# Mutating a nanobody against an ester cyclase

The target, an ester cyclase from Alphaproteobacteria: MDGVCQQSEGHHRVPLFCCAGTRRPPVTPTEIVESFYADVWNHRDYDQARRIIAPDFRFRGSLDDERRGVEGFIDYNRGVHRALGDYTCTIREMIVDGGRVAAKMYFEGVHLDDFFGVPATGRTLHWMGAAFFEISDSQIQSLWVLGDIDGLKRQLGLTEAAWI

The starting nanobody: DVQLVESGGGLVQAGGSLGLSCAASGTSISGKLMGWYRQAPGKQREMVATSVNERITNYADSAKGRFTISRDNAKNTVYLQMNSLKPEDTAVYYCNYAEYRGFERKADYWGQGTQVTVSS

The site comprises a hydrophobic patch (target Leu63, Tyr76, Val80, Phe115, Phe116), a charged strand (Asp65 to Arg67), and loops spanning Asp114 to Pro119 and Gly157 to Glu160. The nanobody's CDR3 meets the patch and strand, CDR2 the last loop, and both the loop beginning at Asp114. Numbering is sequential along each chain.

The structures and binding effects, however plausible, are computed rather than measured. Each variant is compared with its parent, the best design so far. Mutated residues always belong to the nanobody.

## Arg101 to Tyr, Gly102 to Val

Next to the parent, this variant is predicted to bind far worse. Arg101 in CDR3 forms a salt bridge with target Asp65, while Gly102 grazes target Leu63 and Phe116. The variant cannot be placed reliably, so its contacts are unknown.

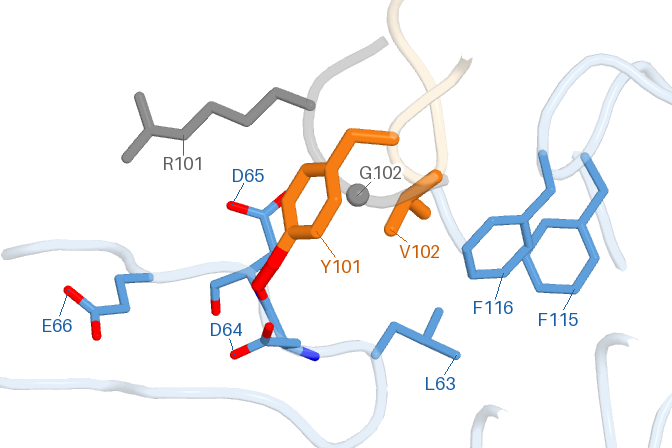
Arg101 to Tyr and Gly102 to Val near target Leu63, Asp65 and Phe116, with old side chains gray, new ones orange and target residues blue. Only one of the repeated predictions is pictured each time, with dashes for its possible hydrogen bonds; some don't hold up in repeat predictions, and the text doesn't count them.

## Arg55 to Tyr

This CDR2 mutation is likely detrimental to binding. Arg55 pairs with target Glu160, which tyrosine only brushes. Losing the complementary charge probably explains the cost.

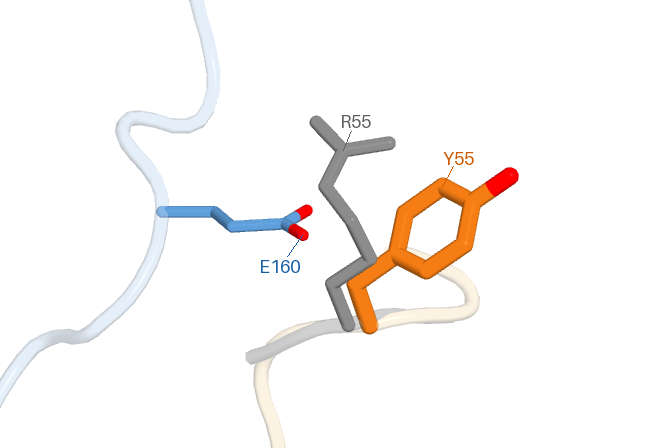
Arg55 to Tyr beside target Glu160, with the old binder laid onto the new pose.

## Tyr100 to Phe, Gly102 to Pro

Should both mutations be made, recognition is expected to deteriorate sharply. Tyr100 in CDR3 lies against target Asp114, Phe116 and Gly117 and hydrogen-bonds to Asp114. Phenylalanine lacks the hydroxyl, and proline restricts the backbone. Either could explain why no dependable pose emerges.

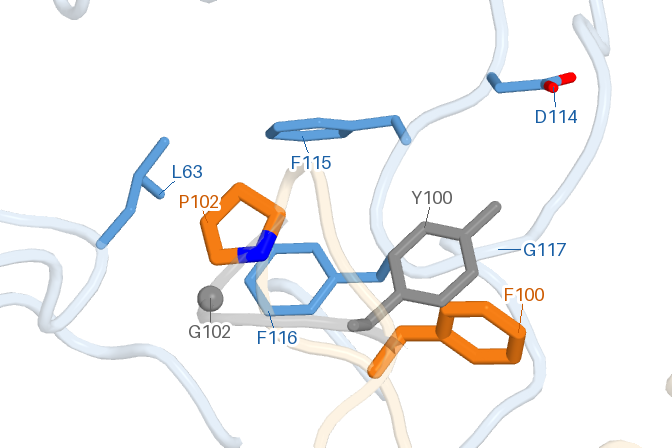
Tyr100 to Phe and Gly102 to Pro near target Leu63, Asp114 and Phe116.

## Leu33 to Gly, Gly102 to Arg, Lys106 to Tyr

Placed in the parent, these mutations shift predicted binding very unfavorably. Leu33 in CDR1 skims target Gly117, and Lys106 in CDR3 has no lasting contact. Arginine at 102 may crowd the hydrophobic patch, but the uncertain pose leaves the cause open.

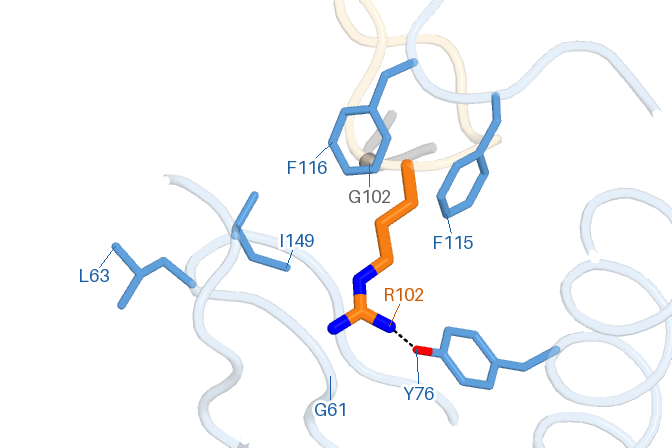
Gly102 to Arg near target Leu63, Tyr76 and Phe116.

## Ile56 to Leu, Tyr100 to Ser, Glu104 to Arg

Versus the parent, this variant is probably a much weaker binder. Ile56 in CDR2 rests on target Val118, Gly157 and Leu158, and Glu104 in CDR3 pairs with target Arg67. Serine removes the ring at 100, while arginine at 104 could repel Arg67. No reliable structure confirms either idea.

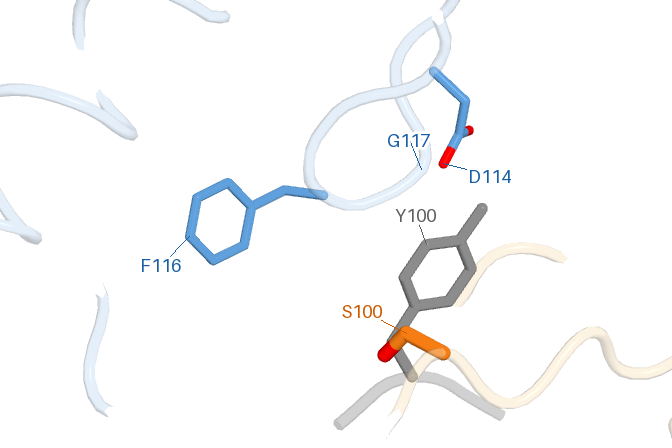
Tyr100 to Ser near target Asp114, Phe116 and Gly117, with the variant laid onto the parent's pose.

## Ile56 to Tyr, Phe103 to Met

For this variant, predicted affinity falls steeply. Phe103 in CDR3 nestles among target Leu63, Tyr76, Gly79, Val80, Phe115 and Phe116, with a backbone hydrogen bond to Phe116. Methionine may fill this pocket poorly, or tyrosine may be too bulky at 56. The pose is unresolved.

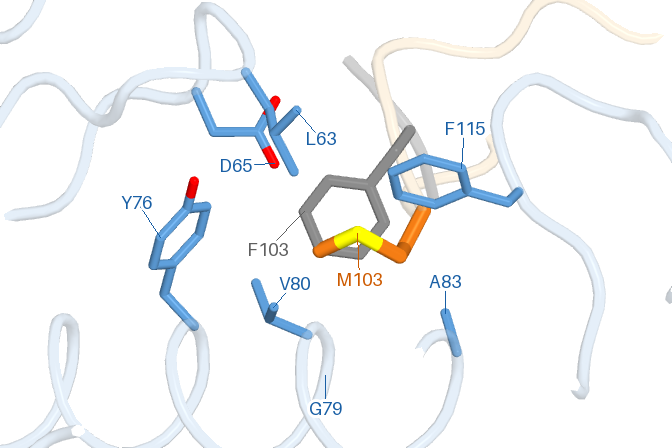
Phe103 to Met among target Leu63, Tyr76, Val80 and Phe115.

## Phe103 to Tyr

This variant is predicted to bind far worse than the parent. One added hydroxyl is enough to leave the complex without a credible pose. The largely nonpolar pocket presumably fits phenylalanine closely, lacking room or a partner for the hydroxyl.

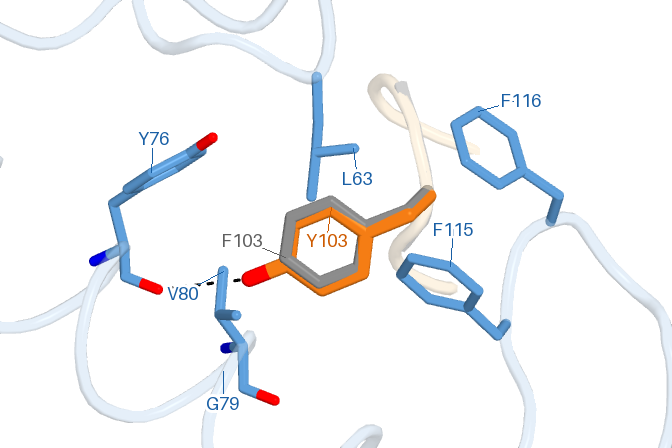
Phe103 to Tyr among target Tyr76, Val80, Phe115 and Phe116.

## Arg101 to His, Glu104 to Tyr

Together these mutations are likely detrimental to binding. The salt bridges to target Asp65 and Arg67 both give way to glancing contacts, and the nanobody shifts. Weaker polar pairing along the strand may be responsible, though the two effects cannot be separated.

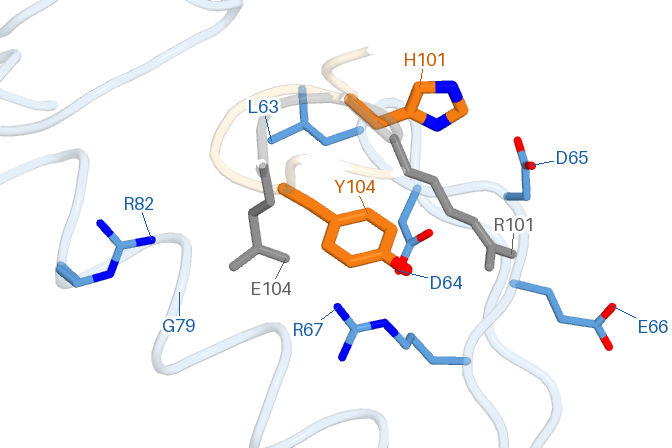
Arg101 to His and Glu104 to Tyr near target Asp65 and Arg67.

## Lys32 to Gln

With this CDR1 mutation, recognition is expected to improve. Neither residue holds a steady contact with the target, so contacts do not explain the gain. This variant becomes the parent.

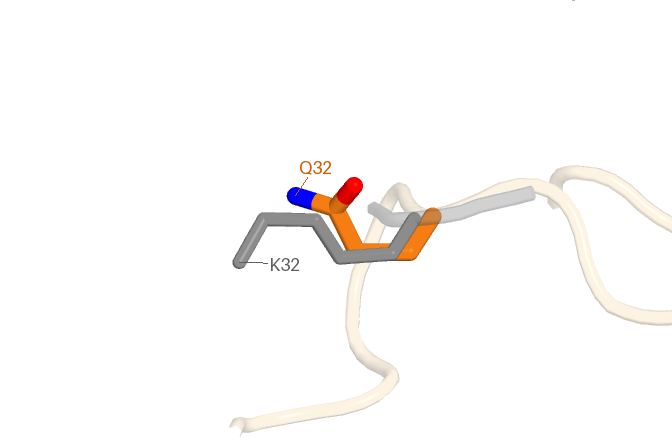
Lys32 to Gln, with no target residue close enough to draw.

## Leu33 to Val, Gly102 to Val, Glu104 to Asp

These mutations shift computed binding strongly for the worse. In this parent, Glu104 bridges to target Arg67 and Arg82, which the shorter aspartate may not reach. Valine trims position 33 and again adds bulk at 102. No trustworthy pose distinguishes these effects.

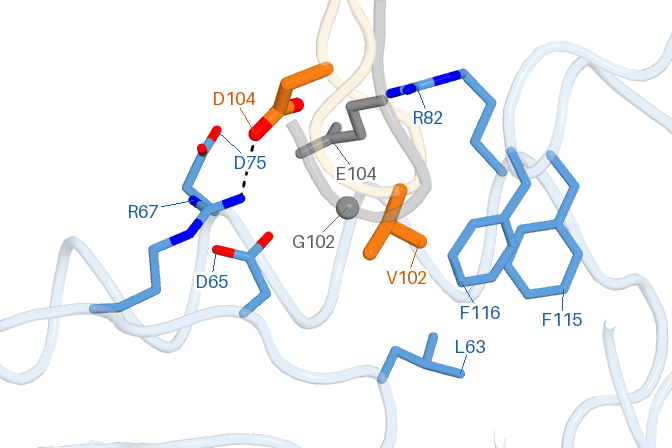
Glu104 to Asp and Gly102 to Val near target Leu63, Arg67 and Arg82.

## Tyr100 to Arg, Phe103 to Leu

This variant is probably far weaker than the parent as a binder. Both rings that meet target Phe116 are gone, and its placement is uncertain. Arginine could in principle pair with target Asp114, and leucine remains hydrophobic, but neither reproduces a flat aromatic surface.

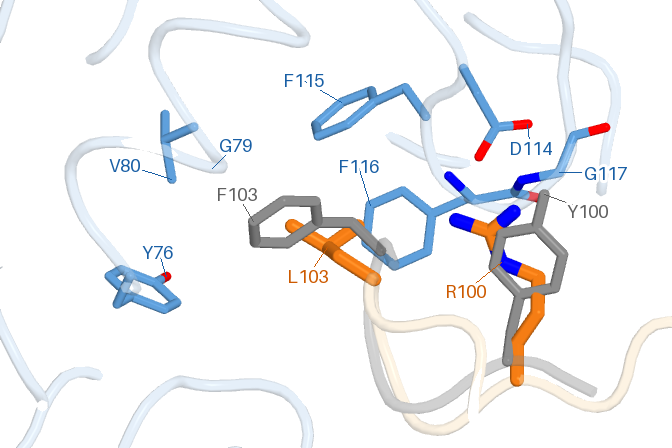
Phe103 to Leu and Tyr100 to Arg near target Tyr76, Asp114 and Phe116, with the variant laid onto the parent's pose.

## Val52 to Ile, Asn58 to Gln, Glu104 to Gln

For this variant, predicted affinity rises. In CDR2, Ile52 reaches target Gly117 as well as Leu158, and Gln58 keeps the contact with target Pro119. Gln104 trades its salt bridges for a hydrogen bond to target Arg67, while shedding a negative charge near target Asp65. Fuller packing or reduced repulsion may contribute. All three mutations pass into the new parent.

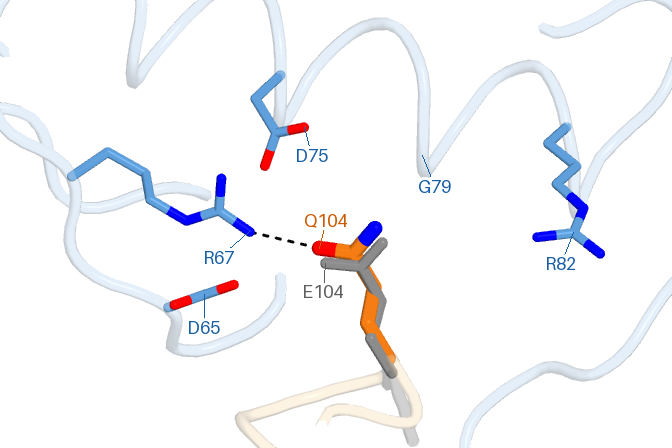
Glu104 to Gln near target Asp65, Arg67 and Arg82.

## Tyr100 to Phe, Gly102 to Tyr, Phe103 to Asn

Next to the parent, this variant binds far worse in the prediction. It removes the hydroxyl that can bond to target Asp114, enlarges position 102, and offers the hydrophobic pocket a small polar amide. Each is a plausible liability, and no clear pose results.

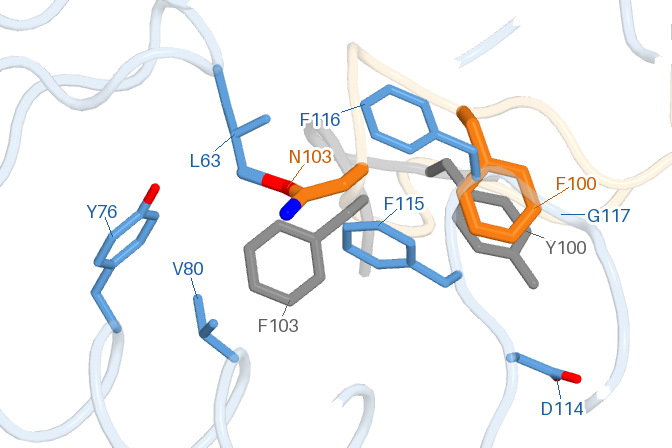
Phe103 to Asn and Tyr100 to Phe near target Tyr76, Asp114 and Phe116.

## Arg101 to Lys

This mutation is likely about neutral for binding. Arg101 pairs with target Asp65 and hydrogen-bonds to the Glu66 backbone, but sits near the like-charged target Arg67. Lysine only grazes Asp65. Lost attraction and relieved repulsion may cancel, so the salt bridge appears dispensable. The parent keeps arginine.

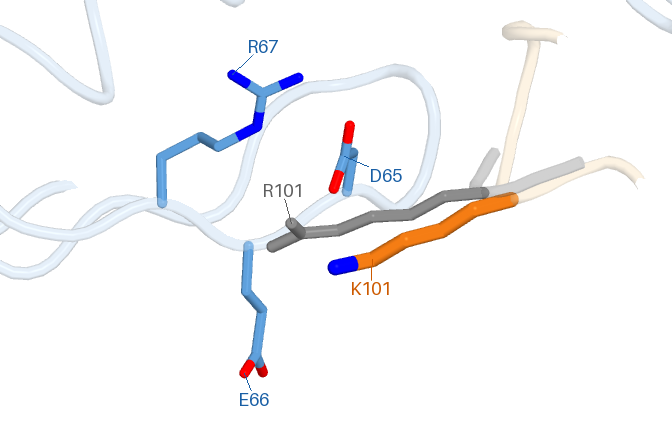
Arg101 to Lys beside target Asp65, Glu66 and Arg67.

## Leu33 to Pro, Ile56 to Leu

Should both mutations be made, recognition is predicted to improve. Pro33, like leucine, skims target Gly117. Leu56 keeps target Val118 but releases Gly157 and Leu158, and its neighbors rearrange. Ile52 moves from Leu158 to Val118, Arg55 meets target Thr159, and Asn53 exchanges its backbone partner Gly157 for Leu158. Tyr100 gains a hydrogen bond to the Gly117 backbone.

The benefit may come from this resettling, with neither mutation separately credited. Leu56 also appeared alongside Ser100 and Arg104, which now look the likelier causes of that loss. Pro33 and Leu56 both carry forward.

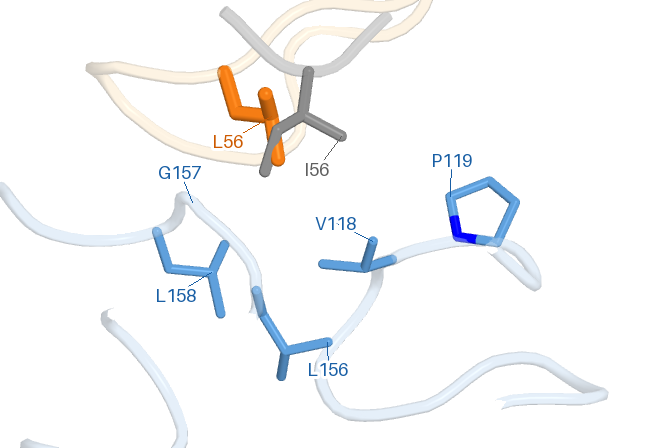
Ile56 to Leu near target Val118, Gly157 and Leu158.

## Asn53 to Gly, Gln58 to Asn

Placed in the parent, this pair shifts modelled binding unfavorably. Asn53 in CDR2 lies against target Leu158 and hydrogen-bonds to its backbone, and glycine does neither. The shorter Asn58 only brushes target Pro119. Ile52 regains Leu158, apparently without compensating.

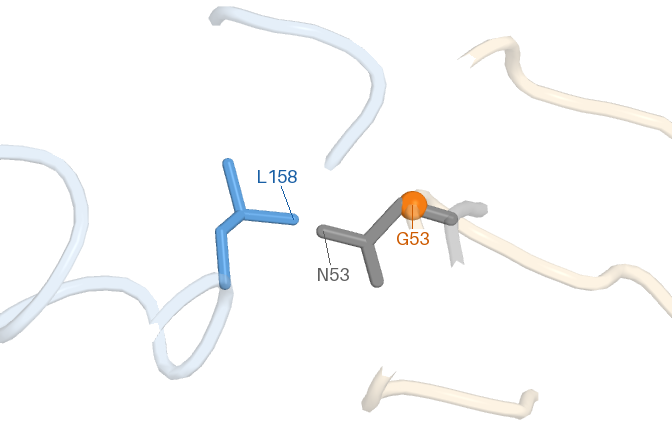
Asn53 to Gly beside target Leu158.

## Asn53 to Gly

Versus the parent, this variant is probably the weaker binder. The contacts with target Leu158 again disappear, now with Gln58 intact. Removing the asparagine side chain therefore suffices for a predicted loss, presumably by loosening the hold on this loop.

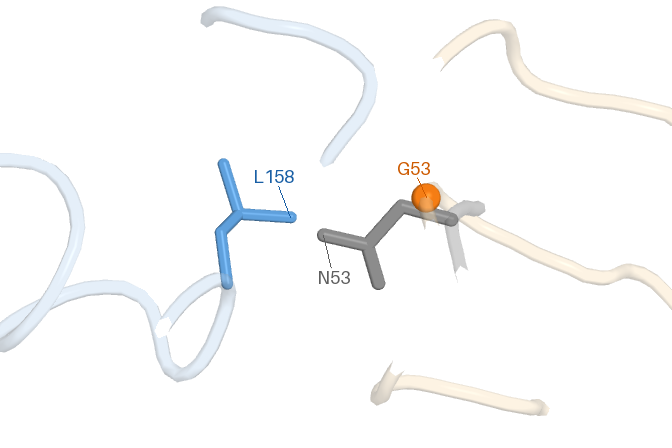
Asn53 to Gly on its own, beside target Leu158.

## Leu56 to Gln

For this variant, predicted affinity falls sharply. Gln56 leaves target Val118 to contact Leu158 and hydrogen-bond to the Gly157 backbone. Ile52 loses target Gly117 and Val118, and Asn53 loses its hydrogen bond, although Arg105 in CDR3 gains a salt bridge with target Asp114. The new polar contacts seem a poor exchange for the hydrophobic cluster around Val118.

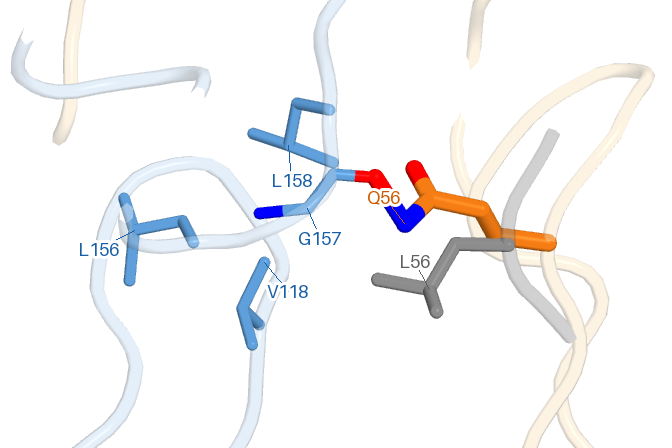
Leu56 to Gln near target Val118, Gly157 and Leu158.

## The resulting design

The best design overall: DVQLVESGGGLVQAGGSLGLSCAASGTSISGQPMGWYRQAPGKQREMVATSINERLTQYADSAKGRFTISRDNAKNTVYLQMNSLKPEDTAVYYCNYAEYRGFQRKADYWGQGTQVTVSS

It carries Lys32 to Gln, Leu33 to Pro, Val52 to Ile, Ile56 to Leu, Asn58 to Gln and Glu104 to Gln. It is predicted to bind far better than the starting nanobody, with a confidently modelled interface.

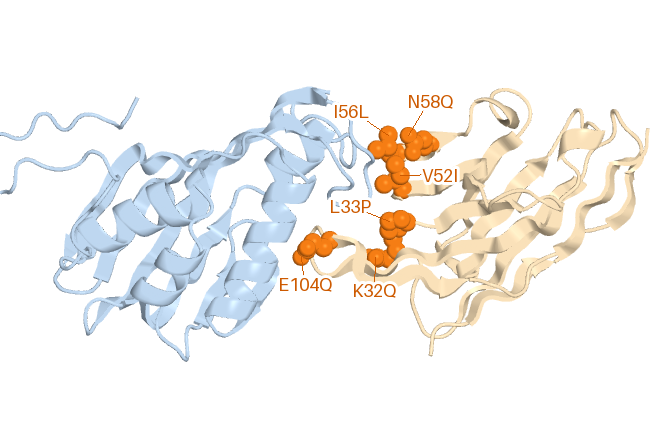
The final complex, with the target pale blue, the nanobody pale orange and side chains that differ from the start as orange spheres.

## What this target wants

In CDR3, the predictions favor Phe103 in the hydrophobic pocket, where even tyrosine is poorly tolerated. They also favor keeping Tyr100 against target Asp114 and Gly117, and a minimal Gly102. Every replacement at those two positions accompanies a large loss, although none is tested alone. Facing the charged strand, arginine or lysine serves at 101, and neutral glutamine suits 104 as part of a combination.

In CDR2, the predictions favor aliphatic side chains at 52 and 56 against target Val118, an asparagine at 53 bonding to the Leu158 backbone, and arginine at 55 opposite Glu160. Gln58 covers target Pro119, while Gln32 and Pro33 in CDR1 are retained with little or no direct contact. The changes to avoid are replacing the CDR3 aromatics, enlarging position 102, stripping the side chain from 53, removing the charge at 55 and making 56 polar.